# Side-chain recognition between a nanobody and a PIN toxin

The target was Toxin PIN from Bifidobacterium mongoliense, and the sequence used may represent one domain of it. The binding site spanned helices, strands and loops, with acidic side chains set among nonpolar ones.

Target sequence: MFTAFLDANVLVPVHLCDTLLRCAEVDLYRPIWSTKVVEEAKRAICRVHPDLSESRVSWRFSNMNTAFPFSEISDKQWEGLVSGVHLPDQDDRHVVAAAAAAGADVIVTSNLKDFPVVELAEYSLEPVGPDTFLCDMLDLNPNAVQHAVRMQIRNLKRPPMSVDKLLGYLKRANVPEFVADYRSRFTD

The binder was a 123-residue nanobody with three recognition loops, CDR1 to CDR3. Numbering is sequential along each chain and follows no antibody scheme.

Starting design: DVQLVESGGGLVQPGGSLRLSCAASGRISSLYAMGWFRQAPGKEREFIGAIRLSTGITYYALSEKGRFTISRDNSKNTLYLQMNSLRPEDTAVYYCAAARGRFLKRPQYIDYWGQGTLVTVSS

Predicted starting complex, target first:
Amino acid sequence: MFTAFLDANVLVPVHLCDTLLRCAEVDLYRPIWSTKVVEEAKRAICRVHPDLSESRVSWRFSNMNTAFPFSEISDKQWEGLVSGVHLPDQDDRHVVAAAAAAGADVIVTSNLKDFPVVELAEYSLEPVGPDTFLCDMLDLNPNAVQHAVRMQIRNLKRPPMSVDKLLGYLKRANVPEFVADYRSRFTD
Amino acid sequence: DVQLVESGGGLVQPGGSLRLSCAASGRISSLYAMGWFRQAPGKEREFIGAIRLSTGITYYALSEKGRFTISRDNSKNTLYLQMNSLRPEDTAVYYCAAARGRFLKRPQYIDYWGQGTLVTVSS
Repeated sequence: MFTAFLDANVLVPVHLCDTLLRCAEVDLYRPIWSTKVVEEAKRAICRVHPDLSESRVSWRFSNMNTAFPFSEISDKQWEGLVSGVHLPDQDDRHVVAAAAAAGADVIVTSNLKDFPVVELAEYSLEPVGPDTFLCDMLDLNPNAVQHAVRMQIRNLKRPPMSVDKLLGYLKRANVPEFVADYRSRFTD
Repeated sequence: DVQLVESGGGLVQPGGSLRLSCAASGRISSLYAMGWFRQAPGKEREFIGAIRLSTGITYYALSEKGRFTISRDNSKNTLYLQMNSLRPEDTAVYYCAAARGRFLKRPQYIDYWGQGTLVTVSS
């Protein structure tokens, strides 16, 4: 199955993260993340939303790992690869090492400038933004993506969520081409 | 449609070299990537490597790093696989592949296949 490593920055926005995971739930792809990436995402959420407790943030990622019990890889699986990775920001080397160790096909990240295509090609990896990645899912199986979006909305109850409202949140989470592409295909 | 025709297979001694060619024709402008797979007897098709057509950047299976090189002649719409230091375990049918999307590394996402060319590595 096509395998995508999810960088911390695509796990931070709650609706974007949920859309990515709903697409994985309908078997469009296999999601992978590391323990380190989860900890980075938790810290970023707490920084941006200081009103959220650490226990509430941890509960979100605990639920994520319960839903995808084989998606988190341990530091021991990749730490030996880090020294050989060359990136503009050395603090992002763990992402490439973990994705390579997990046998991922792509790294889904909002920070493409820190993942040069030539460097990732050495590991048989391709960096892709979440907007492009979700458009790729629409091209692969548009009906499966529509089902995933409908399931996401069904779980949102306070207040009840329309498709248009969810797409508005996604546009603000920087996936506007996905939003436009989805709207061009479906009228739900 | 896209048609892919491989050539250049044959018998080669261990340690030898061989270059495979894949001539592409048809709606080539719609393709994202082209690449090579191989299938040994009784095994599944295995990814060797690919080239992204818009950038010329190549990707290789980690197991094949260093021995195989993919190149392309844009003027002839021809993809090449240069194979060096060949071993008996490289004996397989080699397939050219093309995809309209980025999911080329997995056989189930390939839109177009060639007929294959046999490579036999034996003394």

All structures and binding effects described here were computed, and none has been tested by experiment.

In the starting model, binder Tyr32, Arg52 and Arg102 converged on target Glu126, while binder Lys105 and Arg106 paired with target Asp105. Binder Phe103 and Tyr109 lay against target Phe2 and Leu140. Each trial mutated the working design, meaning the best so far, and was compared with it.

## Trial 1: K105Y

The K105Y variant was predicted to lose much of its affinity. In CDR3, Lys105 had formed a salt bridge with target Asp105 and hydrogen bonds to the backbone and side chain of target Ser124. Tyrosine lacks the charged amino group suited to those partners, and the variant could not be placed reliably on the target. Lys105 stayed.

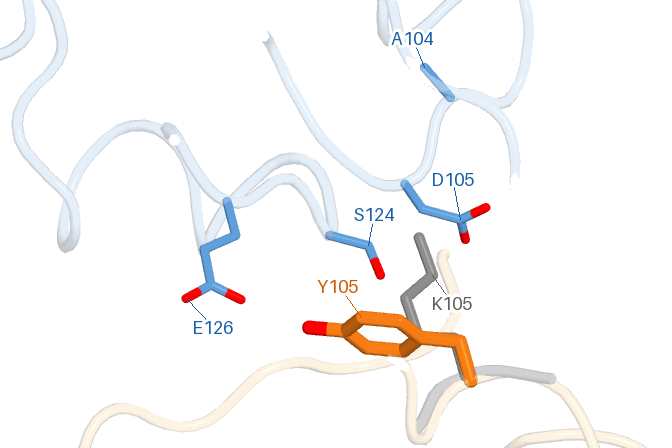
K105Y is laid onto the earlier design's pose, with the old side chain gray, the new one orange, and target Ala104, Asp105, Ser124 and Glu126 blue. Dashes in these pictures mark polar contacts in a single prediction; some don't hold up in repeat predictions, and the text doesn't count them.

## Trial 2: K105R

Modelled against the target, K105R showed a large loss in affinity and was set aside. Arginine preserved the charge, yet no dependable binding arrangement emerged. Its broad guanidinium group may not fit where the compact tip of lysine joined target Asp105 and Ser124.

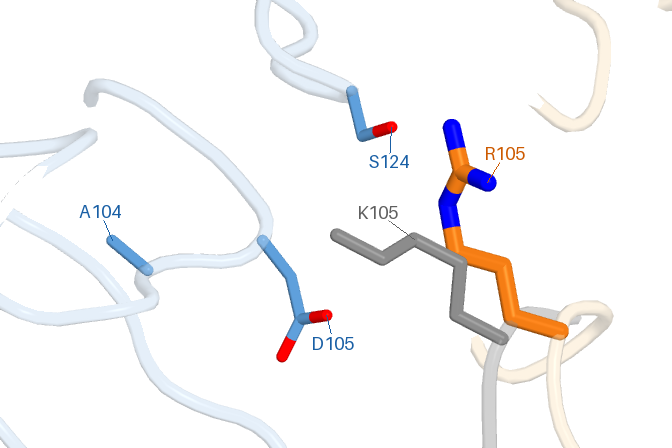
K105R is shown with target Ala104, Asp105 and Ser124.

## Trial 3: L104Y

Relative to the working design, L104Y made the nanobody a far better predicted binder. Leu104 in CDR3 had made no steady contact, whereas tyrosine rested against target Glu126 and hydrogen-bonded to it. Binder Tyr59 also reached that glutamate and binder Arg102 met target Val106, although binder Tyr109 left target Phe2. The flat ring probably supplied a contact surface that leucine could not. L104Y was carried forward.

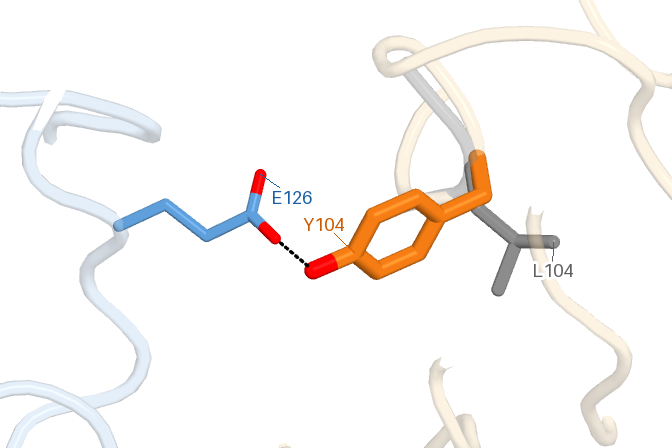
L104Y is shown beside target Glu126.

## Trial 4: I57W

Carrying I57W, the binder was expected to interact far more weakly than the working design. Ile57 in CDR2 had made a nonpolar contact with target Val117. With tryptophan the binder's placement became uncertain, suggesting that the indole was too bulky for this spot. The mutation was dropped.

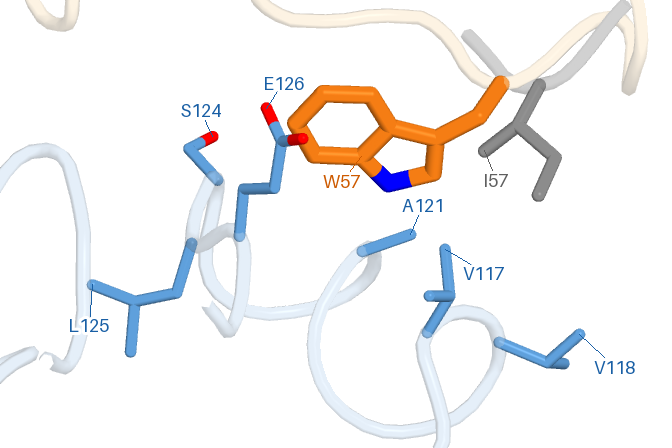
I57W is shown with target Val117, Val118, Ala121 and Ser124 to Glu126.

## Trial 5: I57V/Y104H/R106G

The modelled complex with I57V/Y104H/R106G held together far less tightly, and the working design stood. Before mutation, binder Ile57 had touched target Val117, and binder Tyr104 had engaged target Glu126. Arg106 in CDR3 had lain against target Met1 and Phe2, bonded to the Met1 backbone and paired with target Asp105. The variant gave no trustworthy structure. Removing the arginine side chain was plausibly costly, but the three effects could not be separated.

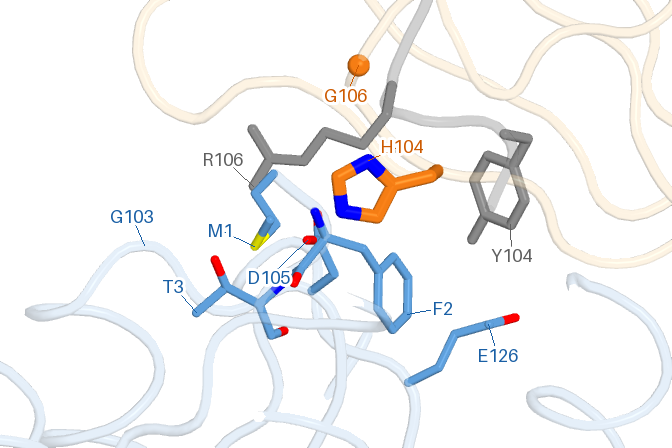
Y104H and R106G are laid onto the earlier design's pose near target Met1, Phe2, Asp105 and Glu126.

## Trial 6: R106Y

The R106Y variant gained predicted affinity. Tyrosine kept the contacts with target Met1 and Phe2, including the backbone hydrogen bond, and replaced the salt bridge to target Asp105 with packing and a hydrogen bond. Elsewhere, binder Lys65 lost its salt bridge to target Glu122. A ring with a polar tip appeared to suit this partly nonpolar, partly acidic patch. R106Y joined the working design.

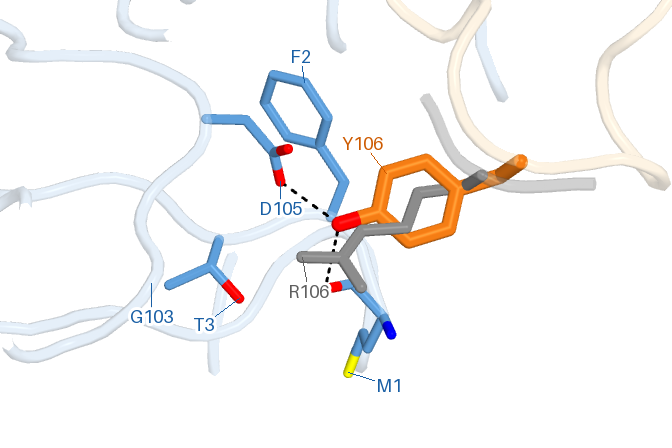
R106Y is shown with target Met1, Phe2, Thr3, Gly103 and Asp105.

## Trial 7: Y59W

For Y59W, the computed result was a large loss in affinity. Tyr59 in CDR2 had rested on target Ala121, Ser124 and Glu126. Tryptophan retained these partners, reached target Val117 and hydrogen-bonded to the backbone of target Leu125. Binder Ile57 and Arg102 gained packing too, while binder Tyr104 lost its packing against target Glu126. These contacts did not readily explain so large a loss. Tyr59 was retained.

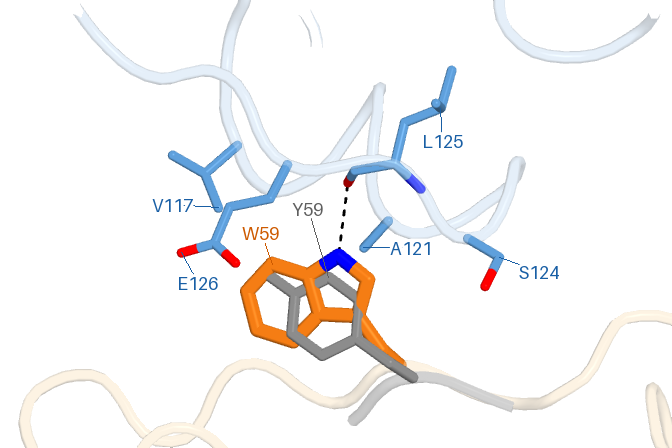
Y59W is shown with target Val117, Ala121, Ser124, Leu125 and Glu126.

## Trial 8: R52V/I57V/Q108E

Compared with the working design, R52V/I57V/Q108E gave a better predicted binder. In CDR2, Val52 gave up arginine's salt bridge and only grazed target Glu126, while Val57 maintained the contact with target Val117. Position 108 in CDR3 had no lasting contact before or after. The contacts left the gain unexplained and no single mutation could be credited, though the Arg52 salt bridge was evidently dispensable in this combination. All three mutations were carried forward.

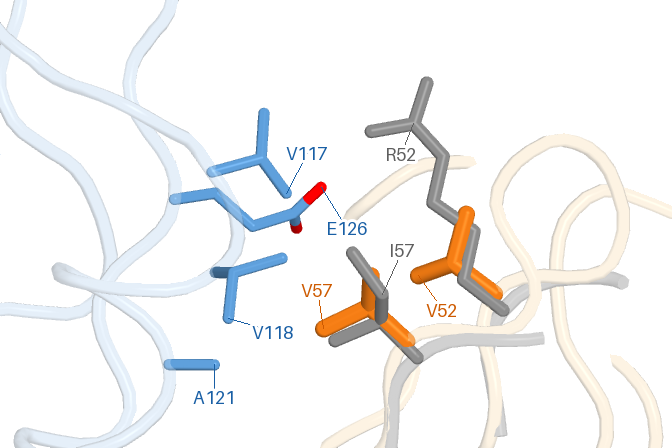
I57V and R52V are shown with target Val117, Val118, Ala121 and Glu126.

## Trial 9: V57I/T58A/R100S

With V57I/T58A/R100S, the predicted interaction roughly matched that of the working design, which was kept. Isoleucine touched target Val118 as well as Val117. Binder position 58 in CDR2 merely brushed target Ala121 with either side chain, and position 100 in CDR3 remained without a steady partner. Unless their effects cancelled, these substitutions mattered little.

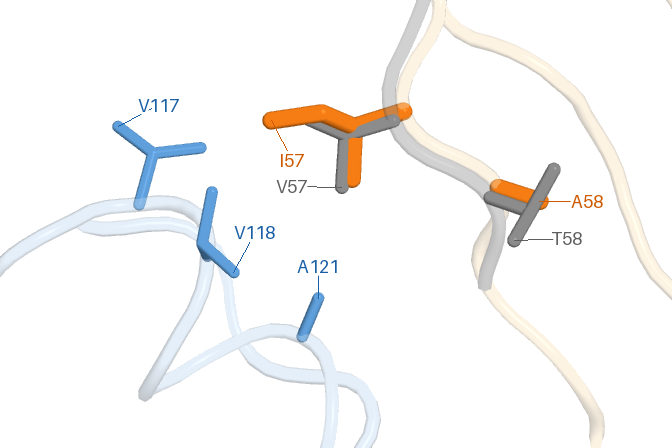
V57I and T58A are shown with target Val117, Val118 and Ala121.

## Trial 10: Y59N

The Y59N complex was predicted to be far less tight than that of the working design. Binder Tyr59 had covered target Ala121, Ser124, Leu125 and Glu126, which the shorter asparagine scarcely reached. Binder Lys105 also lost its hydrogen bond to the side chain of target Ser124, so the ring may have supported a neighbouring interaction as well. Tyrosine stayed.

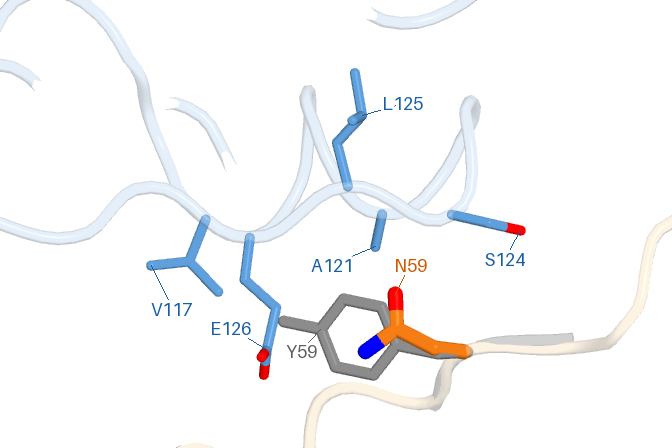
Y59N is shown with target Val117, Ala121, Ser124, Leu125 and Glu126.

## Trial 11: Y104F

The Y104F variant kept about the same predicted affinity. Phenylalanine still lay against target Glu126 but could not hydrogen-bond to it. Binder Tyr32 gained packing on that glutamate, and binder Arg102 lost contact with target Val106. The advantage over leucine therefore seemed to come mainly from the ring, with little owed to the hydroxyl. The working design retained Tyr104.

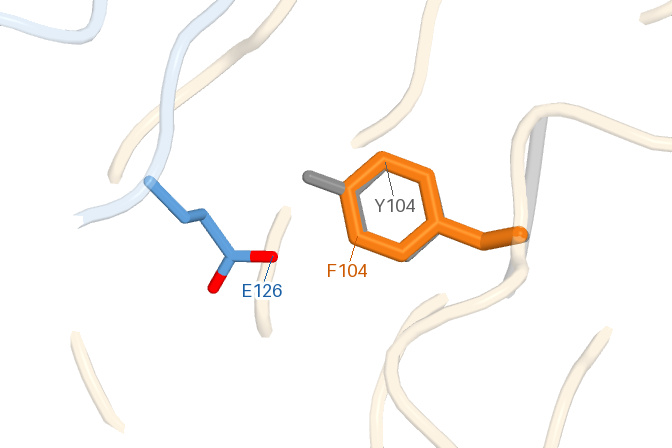
Y104F is shown beside target Glu126.

## Trial 12: V52Y/T58W/Y106I

Assessed against the target, V52Y/T58W/Y106I showed a large computed loss in affinity and was not adopted. Binder Tyr52 gained packing and a hydrogen bond with target Glu126, while binder Trp58, like threonine, hardly touched target Ala121. Binder Ile106 kept contact with target Phe2 but lost Met1 and Asp105. That loss was a plausible cause, although the two new aromatic residues may also have contributed.

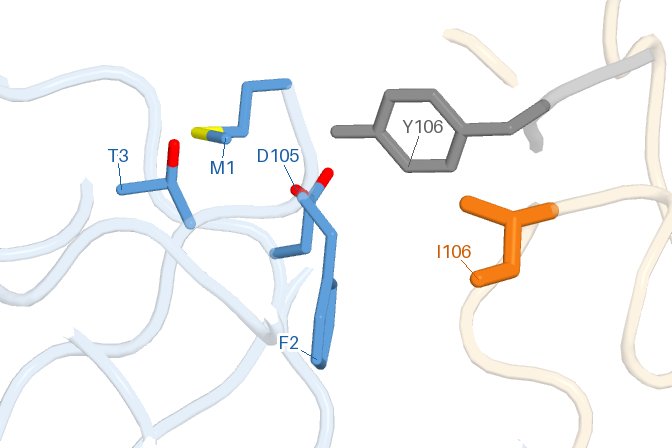
Y106I is shown with target Met1, Phe2, Thr3 and Asp105.

## Trial 13: Y59T

Y59T made the nanobody a poorer predicted binder than the working design. Threonine only skimmed target Ala121 and Ser124 and no longer reached Leu125 or Glu126. Binder Lys105 again lost a hydrogen bond to target Ser124, while binder Tyr32 gained packing on target Glu126. The penalty was milder than with asparagine, but again suggested that a small side chain left this surface poorly covered. Tyr59 remained.

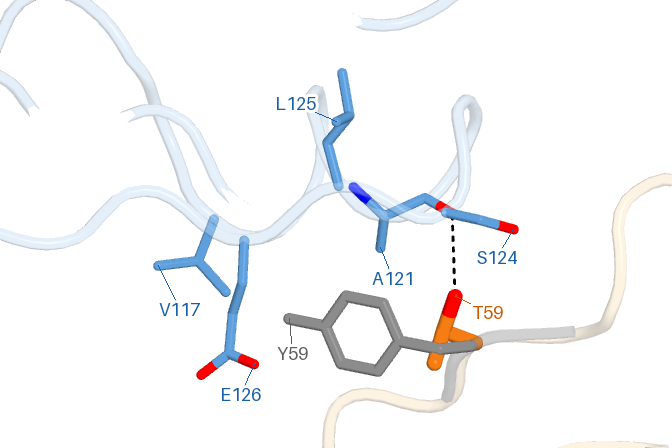
Y59T is shown with target Val117, Ala121, Ser124, Leu125 and Glu126.

## Trial 14: R102W

Carrying R102W, the binder formed a far weaker modelled interaction. Arg102 in CDR3 had lain along target Phe2, Val106 and Val128 while forming salt bridges with target Glu126 and Asp136. Tryptophan offers nonpolar surface but no charge for those carboxylates, which may explain why no well-defined complex resulted. Arg102 was kept.

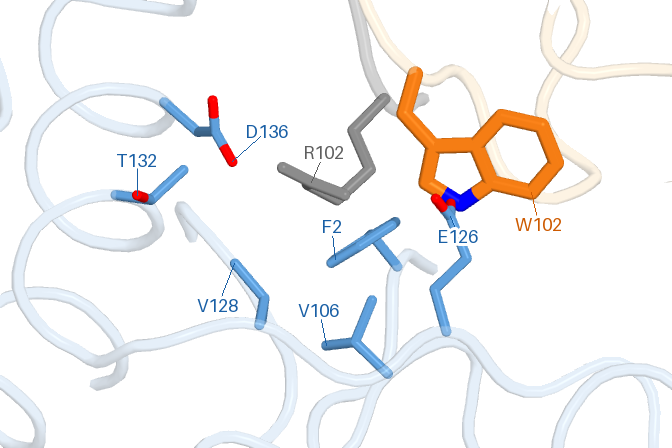
R102W is laid onto the earlier design's pose among target Phe2, Val106, Glu126, Val128, Thr132 and Asp136.

## Trial 15: Y106S

The target and the Y106S variant were expected to associate far less tightly. Serine made only glancing contact with target Met1 and Phe2 and lost the hydrogen bonds to target Met1 and Asp105. Binder Tyr104 also ceased to pack against target Glu126, and new packing by binder Leu62, Arg102 and Lys105 did not compensate. Serine was probably too short to span the patch, and Tyr106 stayed.

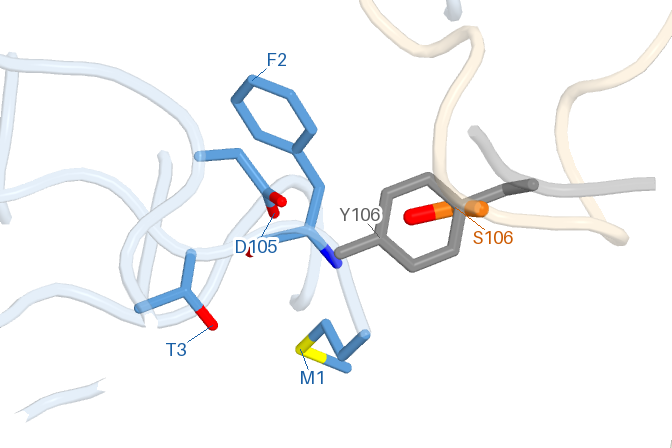
Y106S is shown with target Met1, Phe2, Thr3 and Asp105.

## Trial 16: Y59D/K105R/Y109I

The Y59D/K105R/Y109I variant lost much of its predicted affinity and was discarded. It replaced the ring covering target Ala121 and Ser124 to Glu126, the lysine linking target Asp105 and Ser124, and the CDR3 tyrosine touching target Leu140. No convincing binding geometry remained. K105R alone had been damaging in an earlier design, and aspartate may have been repelled by target Glu126, but the effect of Y109I was unresolved.

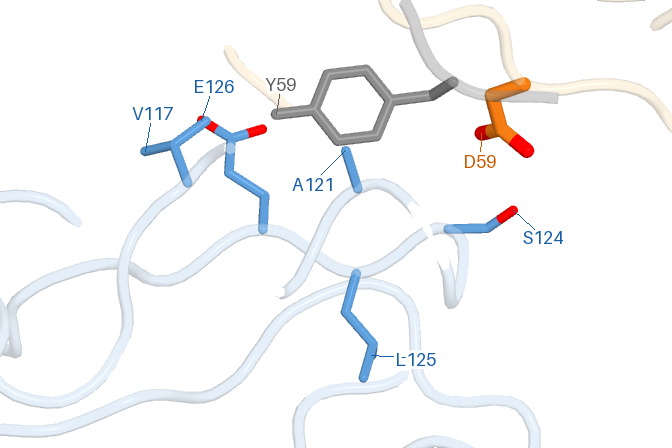
Y59D is shown with target Val117, Ala121, Ser124, Leu125 and Glu126.

## The final design: R52V/I57V/L104Y/R106Y/Q108E

The best design overall was that of trial 8, which was predicted to bind far better than the start and had a confidently modelled interface.

Final sequence: DVQLVESGGGLVQPGGSLRLSCAASGRISSLYAMGWFRQAPGKEREFIGAIVLSTGVTYYALSEKGRFTISRDNSKNTLYLQMNSLRPEDTAVYYCAAARGRFYKYPEYIDYWGQGTLVTVSS

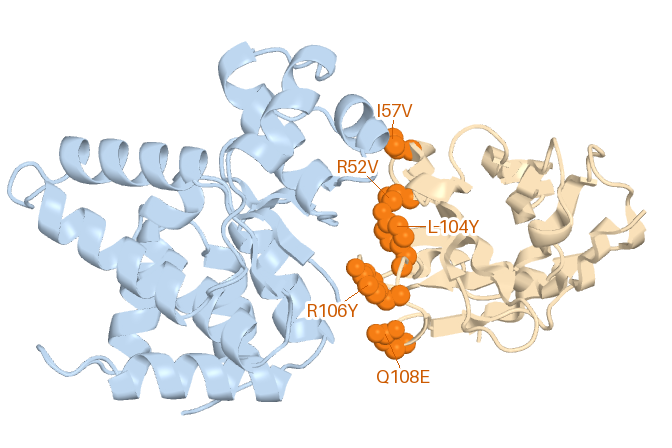
The whole final complex is shown with the target pale blue, the binder pale orange and the side chains that differ from the start as orange spheres.

## What this target wants from a binder

The predictions favored a CDR3 that combined precisely placed positive charges with aromatic rings. They called for lysine at binder position 105, facing target Asp105 and Ser124, and arginine at 102, bridging target Glu126 and Asp136. Position 104 suited tyrosine or phenylalanine against target Glu126, and position 106 did best with tyrosine spanning target Met1, Phe2 and Asp105. Binder Phe103 and Tyr109 covered the surface around target Leu140, though neither was tested alone.

In CDR2, the predictions favored tyrosine at 59 and a modest branched side chain, valine or isoleucine, at 57 beside target Val117. They disfavored tryptophan at 57, 59 or 102, small polar residues at 59 or 106, and tyrosine or even arginine at 105. On this acidic site, the shape and reach of a side chain appeared to matter alongside its charge.